Designing a nanobody against a HypC/HybG/HupF family chaperone

The starting design is a 123-residue nanobody (VHH) with no reliably predicted way of sitting on its target, a HypC/HybG/HupF family hydrogenase formation chaperone from Pseudodesulfovibrio. All structures here, and the effect of every mutation, come from computational prediction rather than measurement.

Target sequence: MCLAVPAEVLSIDGDIAVCRVAQGRTTVKASLMLLPRMPVPGEFVIIHAGFALRVVDRKAAEETLRVLSESVESPQGASAEG

Starting nanobody: QVQLVESGGGLVQAGGSLRLSCAASGRTFSISGMGWFRQAPGKERESVAAIAFSLGLTHYADSVKGRFTISRDNSKNTVYLQMNSLKPEDTAVYYCAAYSLDSDDPGSISRYWGQGTQVTVSS

Structure prediction before any mutation:
Amino acid sequence: MCLAVPAEVLSIDGDIAVCRVAQGRTTVKASLMLLPRMPVPGEFVIIHAGFALRVVDRKAAEETLRVLSESVESPQGASAEG
Amino acid sequence: QVQLVESGGGLVQAGGSLRLSCAASGRTFSISGMGWFRQAPGKERESVAAIAFSLGLTHYADSVKGRFTISRDNSKNTVYLQMNSLKPEDTAVYYCAAYSLDSDDPGSISRYWGQGTQVTVSS
Repeated sequence: MCLAVPAEVLSIDGDIAVCRVAQGRTTVKASLMLLPRMPVPGEFVIIHAGFALRVVDRKAAEETLRVLSESVESPQGASAEG
Repeated sequence: QVQLVESGGGLVQAGGSLRLSCAASGRTFSISGMGWFRQAPGKERESVAAIAFSLGLTHYADSVKGRFTISRDNSKNTVYLQMNSLKPEDTAVYYCAAYSLDSDDPGSISRYWGQGTQVTVSS
């Protein structure tokens, strides 16, 4: 559960961002105070312990999320025996 | 526009405790959080602990988890760093930092630093 997953910034109010996690319906709030710069909505951030720790490129974030979704793919459908 | 005054540093034997304080003054209403950094001789400054005021969340460097606790006086812009089980490797100048939203550059966060307080842990 310490795995950091990219989250999309939806809105910003002061130093707090509302971010989408888990592919769309879940949002969390994150403090932006540790970032080197303020993000804009549409950018992705890595969240840990309620803090956004770094801004990540959108394409890189989407690729990471795609890889993670492939890791939970369907059960196996074939068997082979000797 | 924000001034930070640290106190509580000093010399202590390994295994001992110290409590650092940092009081912010000036235009403090825009401060969104505060934290502690440290810098040992010959090393880069590193984050130690931080607290975000609006969410009440805390963050700690792995090297101090379980030993250090950051806390805030709810009625003031004052934060404390309780340092327990001190080790010689905790020896450093400790700097208070405050983070403020900059009204002259919307979307920007300004960071203010104190002058630092020396913590020396002897064996």

Residues are numbered sequentially along each chain, not by an antibody scheme. Mutations are always in the nanobody, and each design is built on and compared with the best so far, called the reference.

Ala52Ser, in CDR2, is predicted to stabilize the complex and becomes the reference. The nanobody now settles into a pose, with Ser52 against the target's Phe51. Serine adds a hydroxyl while staying small, though this contact alone does not explain the gain.

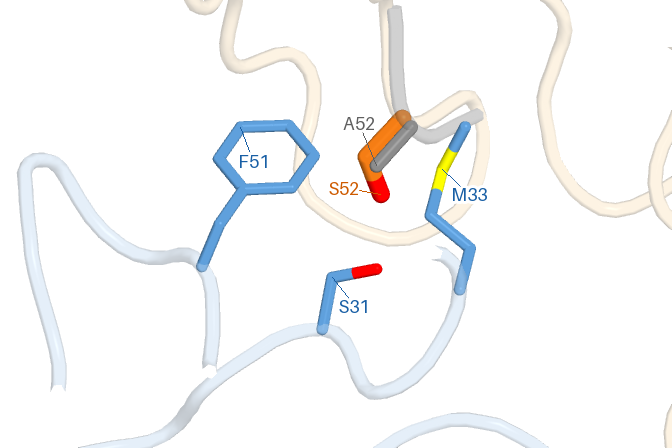
Ala52Ser beside target Ser31, Met33 and Phe51, with the old side chain in gray, the new one in orange and target residues in blue. Dashes in these pictures mark polar contacts in a single prediction; the text follows the consensus of the predictions, so the two can differ.

Ser52Ala, with Gly107Asn and Ile109Leu in CDR3, is predicted to destabilize the complex and is dropped. Ala52 still meets target Phe51, and Asn107 only grazes target Met38, as glycine did. Leu109 keeps isoleucine's contact with Met38 but loses target Leu32. Nanobody Ser54 also loses its hydrogen bond to target Asp15 and its contact with Ile16. No single mutation can be blamed.

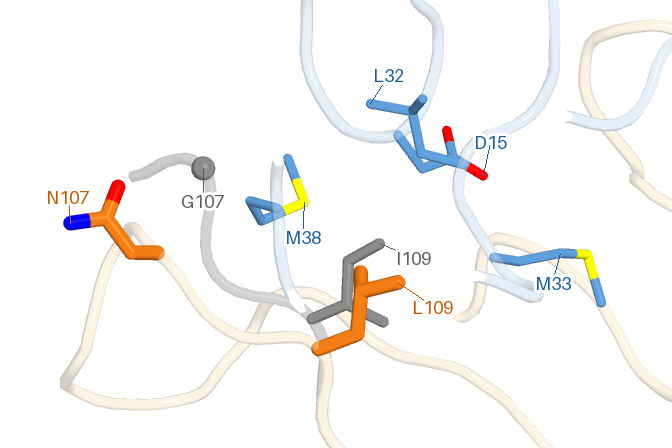
Ile109Leu and Gly107Asn near target Asp15, Leu32, Met33 and Met38.

With Leu57Ala in CDR2, the prediction is a more stable complex, and the mutation is kept. Alanine touches target Phe51 as leucine did, and nanobody Ala50 now reaches that ring too. A shorter side chain may let the loop draw closer.

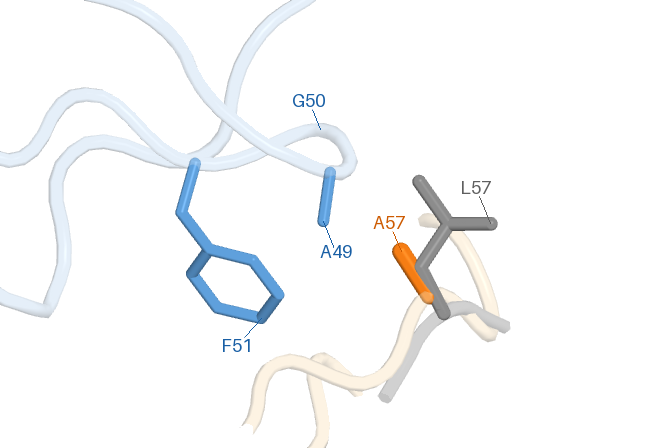
Leu57Ala beside target Ala49, Gly50 and Phe51.

Pairing Thr58Ile in CDR2 with Arg111Lys in CDR3 leaves predicted stability about the same, so the reference stands. Either residue at 58 only skims target Ala49 and Phe51. Arg111 brushes target Met33 and Leu35, and lysine brushes only Met33.

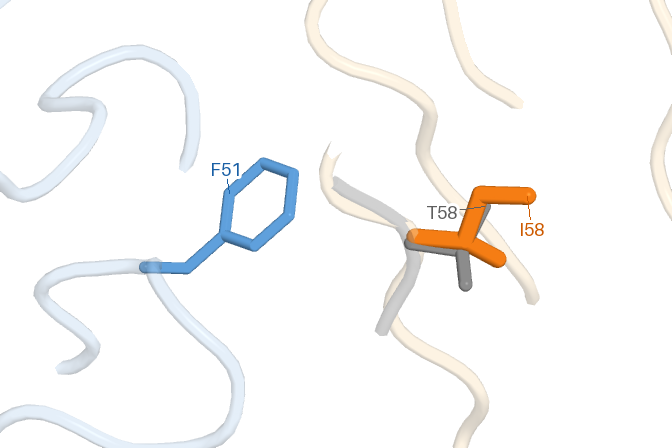
Thr58Ile near target Phe51.

Asp104Ser and Arg111Lys, both in CDR3, make no appreciable predicted difference and are not kept. Position 104 has no lasting target contact with or without its charge, and Lys111 gives up contacts that were already faint.

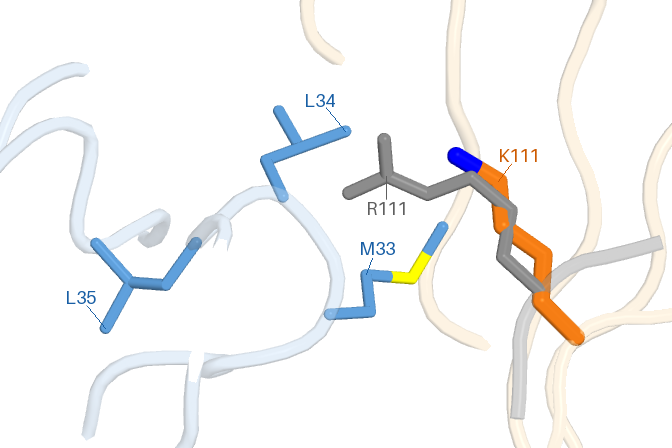
Arg111Lys near target Met33, Leu34 and Leu35.

Ile109Arg is predicted to be roughly neutral, and the reference stays. Isoleucine lies against target Asp15, Leu32 and Met38. Arginine instead hydrogen-bonds to the target backbone at Leu32, Met33 and Leu35 while leaning on Met33 and Met38. The new bonds may only repay the lost packing and the cost of taking a charged group out of water.

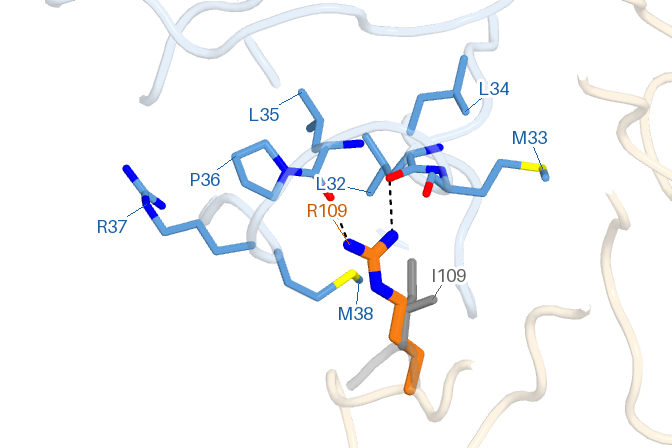
Ile109Arg beside the target stretch from Leu32 to Met38.

Gly33Ala and Met34Ala, in CDR1, are together predicted to stabilize the complex and give the new reference. The added methyl at nanobody position 33 turns a glancing touch on target Met33 into real packing, while position 34 stays marginal. Nanobody Phe37 gains target Leu34, and Tyr99 gains target Asp15 and Met38. Meanwhile nanobody Ser54 leaves target Ile16, and Leu101 leaves target Gly14 and Asp15. A better fit around the target's hydrophobic loop is a plausible cause, but the two mutations are not tested separately.

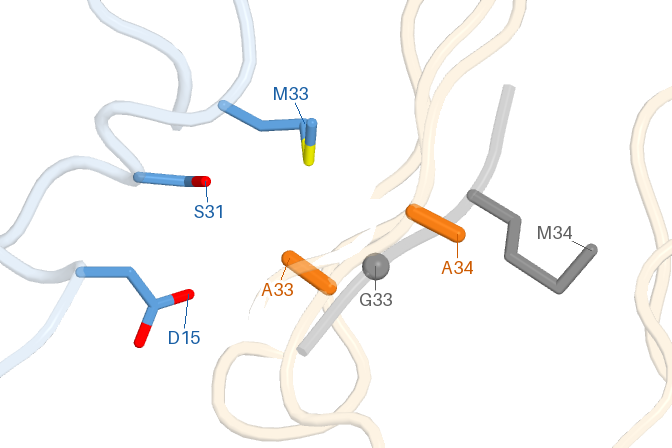
Gly33Ala and Met34Ala near target Asp15, Ser31 and Met33.

Combining Thr58Ile with Leu101Arg and Ile109Arg in CDR3 is predicted to destabilize the complex, and the set is discarded. Position 58 remains peripheral, and neither residue at 101 holds a contact. Ile109, which in this reference rests on target Gly14 and Asp15, gives way to an arginine that just grazes Met38. Nanobody Ala33 and Ser52 pick up target Asp15, the latter by a hydrogen bond, and Ala50 picks up target Met33, evidently without compensating.

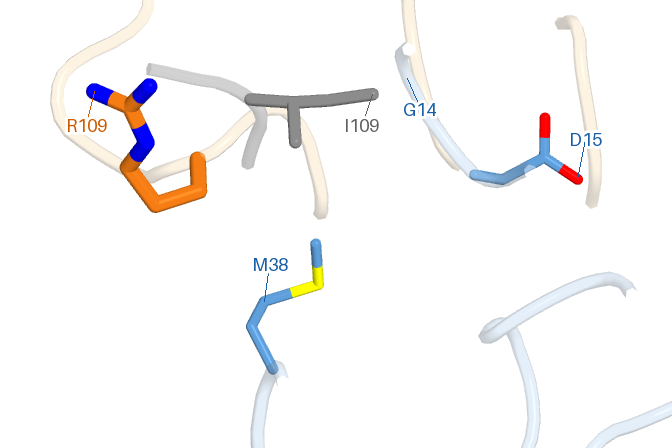
Ile109Arg near target Gly14, Asp15 and Met38.

On its own, Thr58Ile has essentially no predicted effect and is not kept. Nanobody Ala57 gains contact with target Phe51, but position 58 still only skims Ala49 and Phe51, so extra hydrophobicity probably has little to work on.

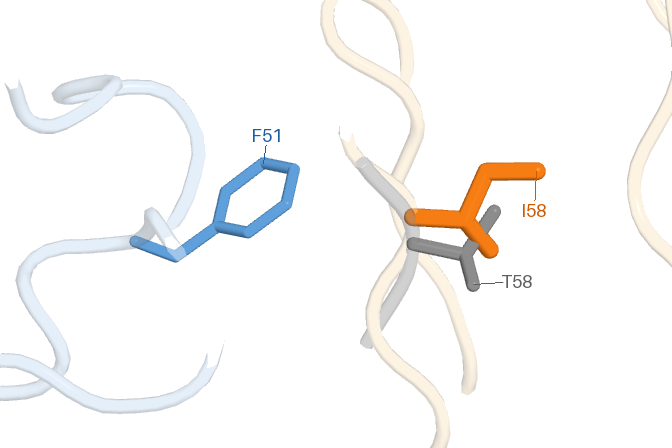
Thr58Ile beside target Phe51.

Ile109Arg alone, on the present reference, is predicted to destabilize the complex and is set aside. Arginine again trades target Gly14 and Asp15 for a faint touch on Met38, without the backbone bonds it made earlier. The gains at nanobody Ala33, Ala50 and Ser52 recur, but Ala33 loses target Met33. A mutation that was neutral in one background can be costly in another.

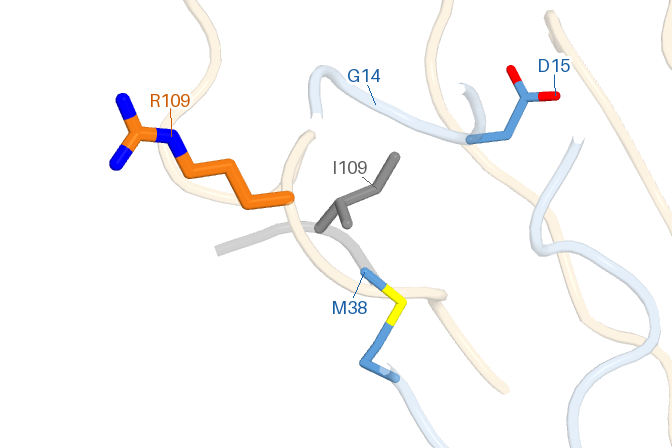
Ile109Arg with target Gly14, Asp15 and Met38.

The CDR3 trio Ser103Pro, Ile109Arg and Arg111Lys is predicted to stabilize the complex, and all are carried forward. Arg109 again leaves target Gly14 and Asp15 and just reaches Met38. Lys111 keeps Arg111's packing against target Met33 and its hydrogen bond to the Leu35 backbone, but not the bond to the Met33 backbone. Nanobody Phe37 gains target Met33. Neither serine nor proline at 103 holds a target contact, though proline may stiffen the loop. Since Ile109Arg alone is unfavorable, the gain presumably needs one or both of the other mutations.

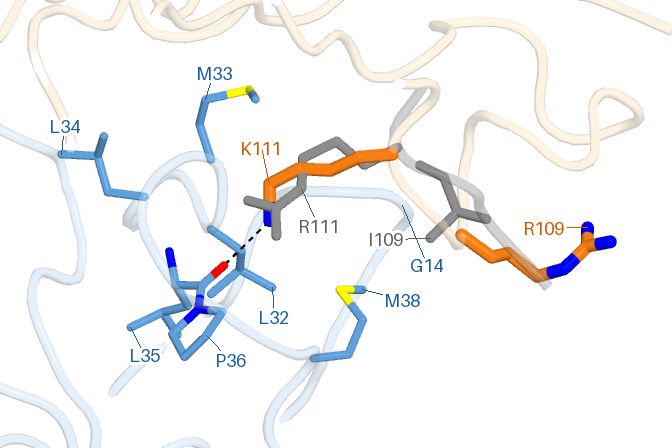
Arg111Lys and Ile109Arg near target Gly14, Leu32 through Pro36, and Met38.

Ser32Gly in CDR1, Ser52Gly and Tyr99Ser in CDR3 are predicted to destabilize the complex severely, so the reference holds. No dependable pose remains. In the reference, nanobody Ser32 hydrogen-bonds to target Asp15, Ser52 meets target Phe51, and Tyr99 spans target Asp15, Met33 and Met38. Trimming them all probably removes too much support, and the glycines may also loosen the loops.

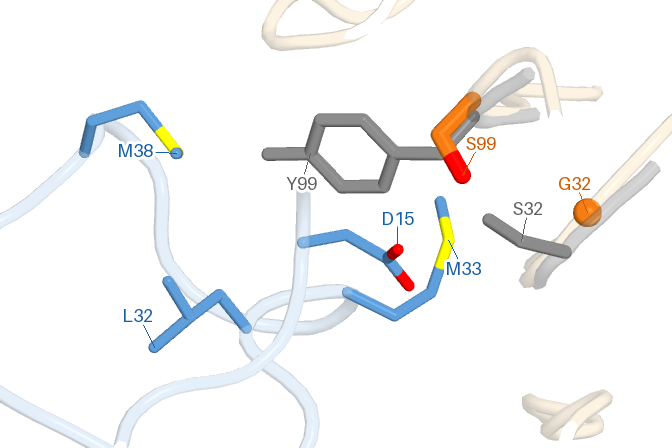
Tyr99Ser and Ser32Gly laid onto the earlier design's pose, with target Asp15, Leu32, Met33 and Met38.

For Ser52Asp with Lys111Leu, the prediction is a strongly destabilized complex, and neither is kept. Asp52 touches target Ser31 and Phe51 but brings a negative charge near target Asp15, which likely repels it. Leu111 cannot donate lysine's side-chain hydrogen bond to the target's Leu35 backbone and only brushes Met33. Nanobody Ser32 loses its bond to Asp15, and nanobody Ala33 and Phe37 lose target Met33. A new salt bridge from nanobody Arg109 to Asp15 does not make up for this.

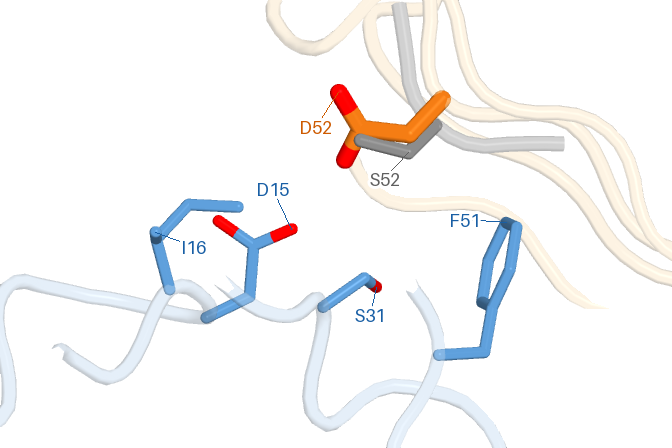
Ser52Asp beside target Asp15, Ile16, Ser31 and Phe51.

Tyr99Phe leaves predicted stability nearly unchanged, and tyrosine stays. Phenylalanine covers the same target residues, Asp15, Met33 and Met38, suggesting that the ring matters more than the hydroxyl.

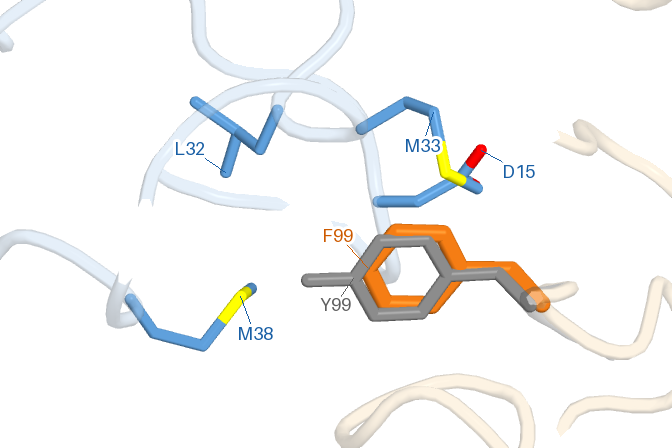
Tyr99Phe among target Asp15, Leu32, Met33 and Met38.

Ser32Thr and Gly35Glu, in CDR1, are predicted to destabilize the complex and are dropped. Thr32 touches target Asp15 without serine's hydrogen bond. Where glycine just grazed target Met33, Glu35 presses against target Leu34, and the pose shifts. Nanobody Phe37 loses both of those residues and His59 loses Leu34, although nanobody Ser54 bonds to Asp15, His59 reaches target His48 and Tyr99 reaches Leu34. A larger, charged residue may fit this hydrophobic spot poorly, but its effect is not isolated.

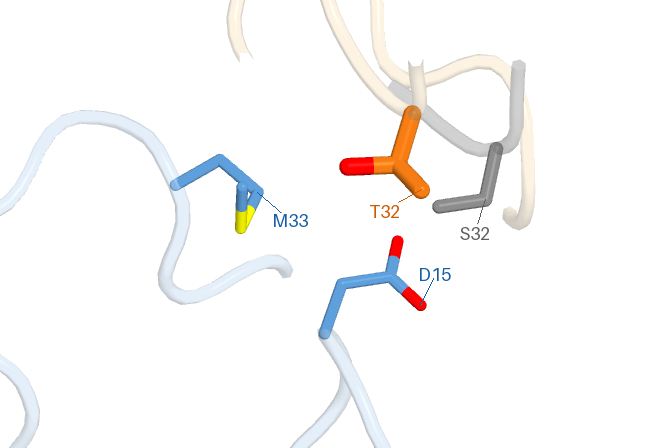
Ser32Thr near target Asp15 and Met33.

A less stable complex is predicted for Ile51Val in CDR2 with Ala97Ser in CDR3, so the reference is retained. Both positions remain marginal, with 51 skimming target Phe51 and now Met33, and 97 skimming Met33. Nanobody Ala33 gains target Asp15, and Tyr99 gains target Gly14. These contacts do not explain the decline.

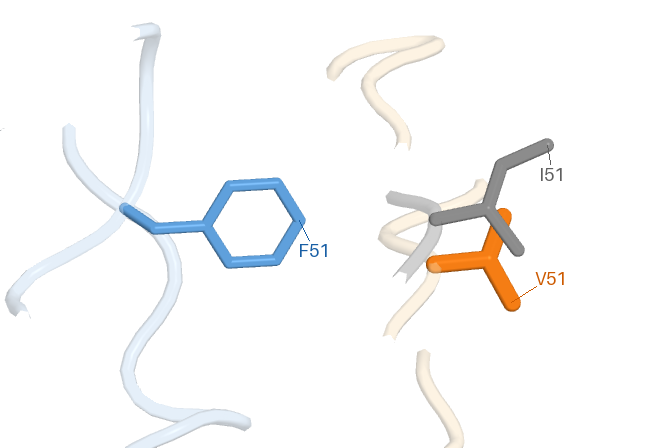
Ile51Val near target Phe51.

Ser32Asn with His59Ile in CDR2 is predicted to be about neutral and is not adopted. Asparagine preserves the hydrogen bond to target Asp15. Ile59 keeps target Leu34 and Phe51 and exchanges Leu53 for His48 and Ala49, while nanobody Arg109 gains target Gly14. Both replacements seem able to fill the old roles.

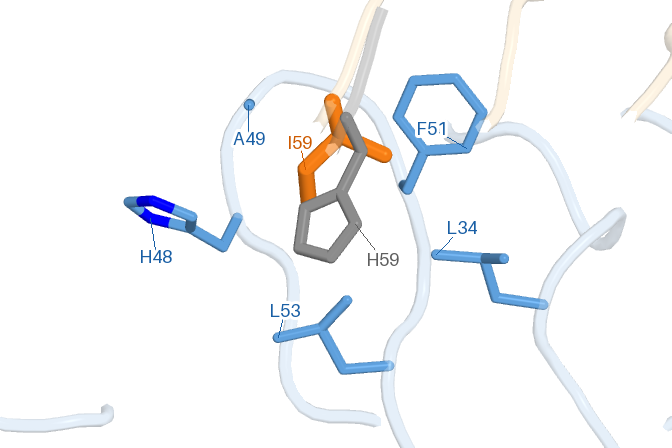
His59Ile among target Leu34, His48, Ala49, Phe51 and Leu53.

Ala57Gly brings no clear change in predicted stability, and alanine stays. Losing the methyl leaves only a light touch on target Phe51. As leucine fared worse than alanine earlier, smallness may matter more here than the contact itself.

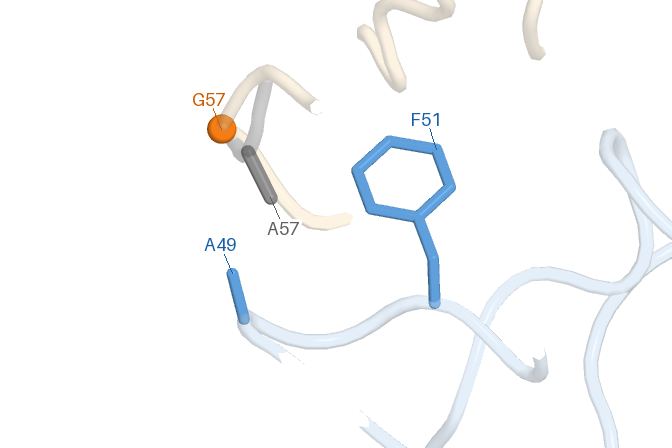
Ala57Gly beside target Ala49 and Phe51.

The best design overall carries Gly33Ala, Met34Ala, Ala52Ser, Leu57Ala, Ser103Pro, Ile109Arg and Arg111Lys. Its complex is predicted to be far more stable than the starting one, with moderate confidence in the interface.

Final nanobody: QVQLVESGGGLVQAGGSLRLSCAASGRTFSISAAGWFRQAPGKERESVAAISFSLGATHYADSVKGRFTISRDNSKNTVYLQMNSLKPEDTAVYYCAAYSLDPDDPGSRSKYWGQGTQVTVSS

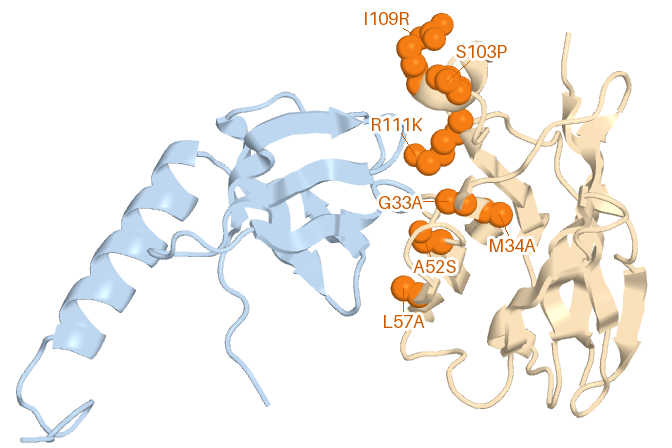
The whole final complex, with the target in pale blue, the nanobody in pale orange and side chains that differ from the start as orange spheres.

The predictions favor a binder that covers the target's hydrophobic Met33, Leu34, Met38 and Phe51. On the nanobody, Ala33 and the aromatic framework residue Phe37 lie against the Met33 region, with a tyrosine or phenylalanine ring at 99 extending to Met38. Small residues at nanobody positions 50, 52 and 57 surround Phe51, with serine preferred at 52, and histidine or possibly isoleucine at 59 links it to Leu34. Nanobody Leu55, never varied, covers target Ile16 and Lys29 through Ser31. The favored polar partners are a hydrogen-bond donor such as serine or asparagine at 32 for target Asp15, and lysine or arginine at 111 for the target's Leu35 backbone.

The predictions lean against an acidic residue near target Asp15, a large charged residue at nanobody position 35, and stripping side chains from the contact positions, though each was tested only alongside other mutations. Position 58 appears to offer little, and arginine at 109 is favored only together with the accompanying CDR3 changes.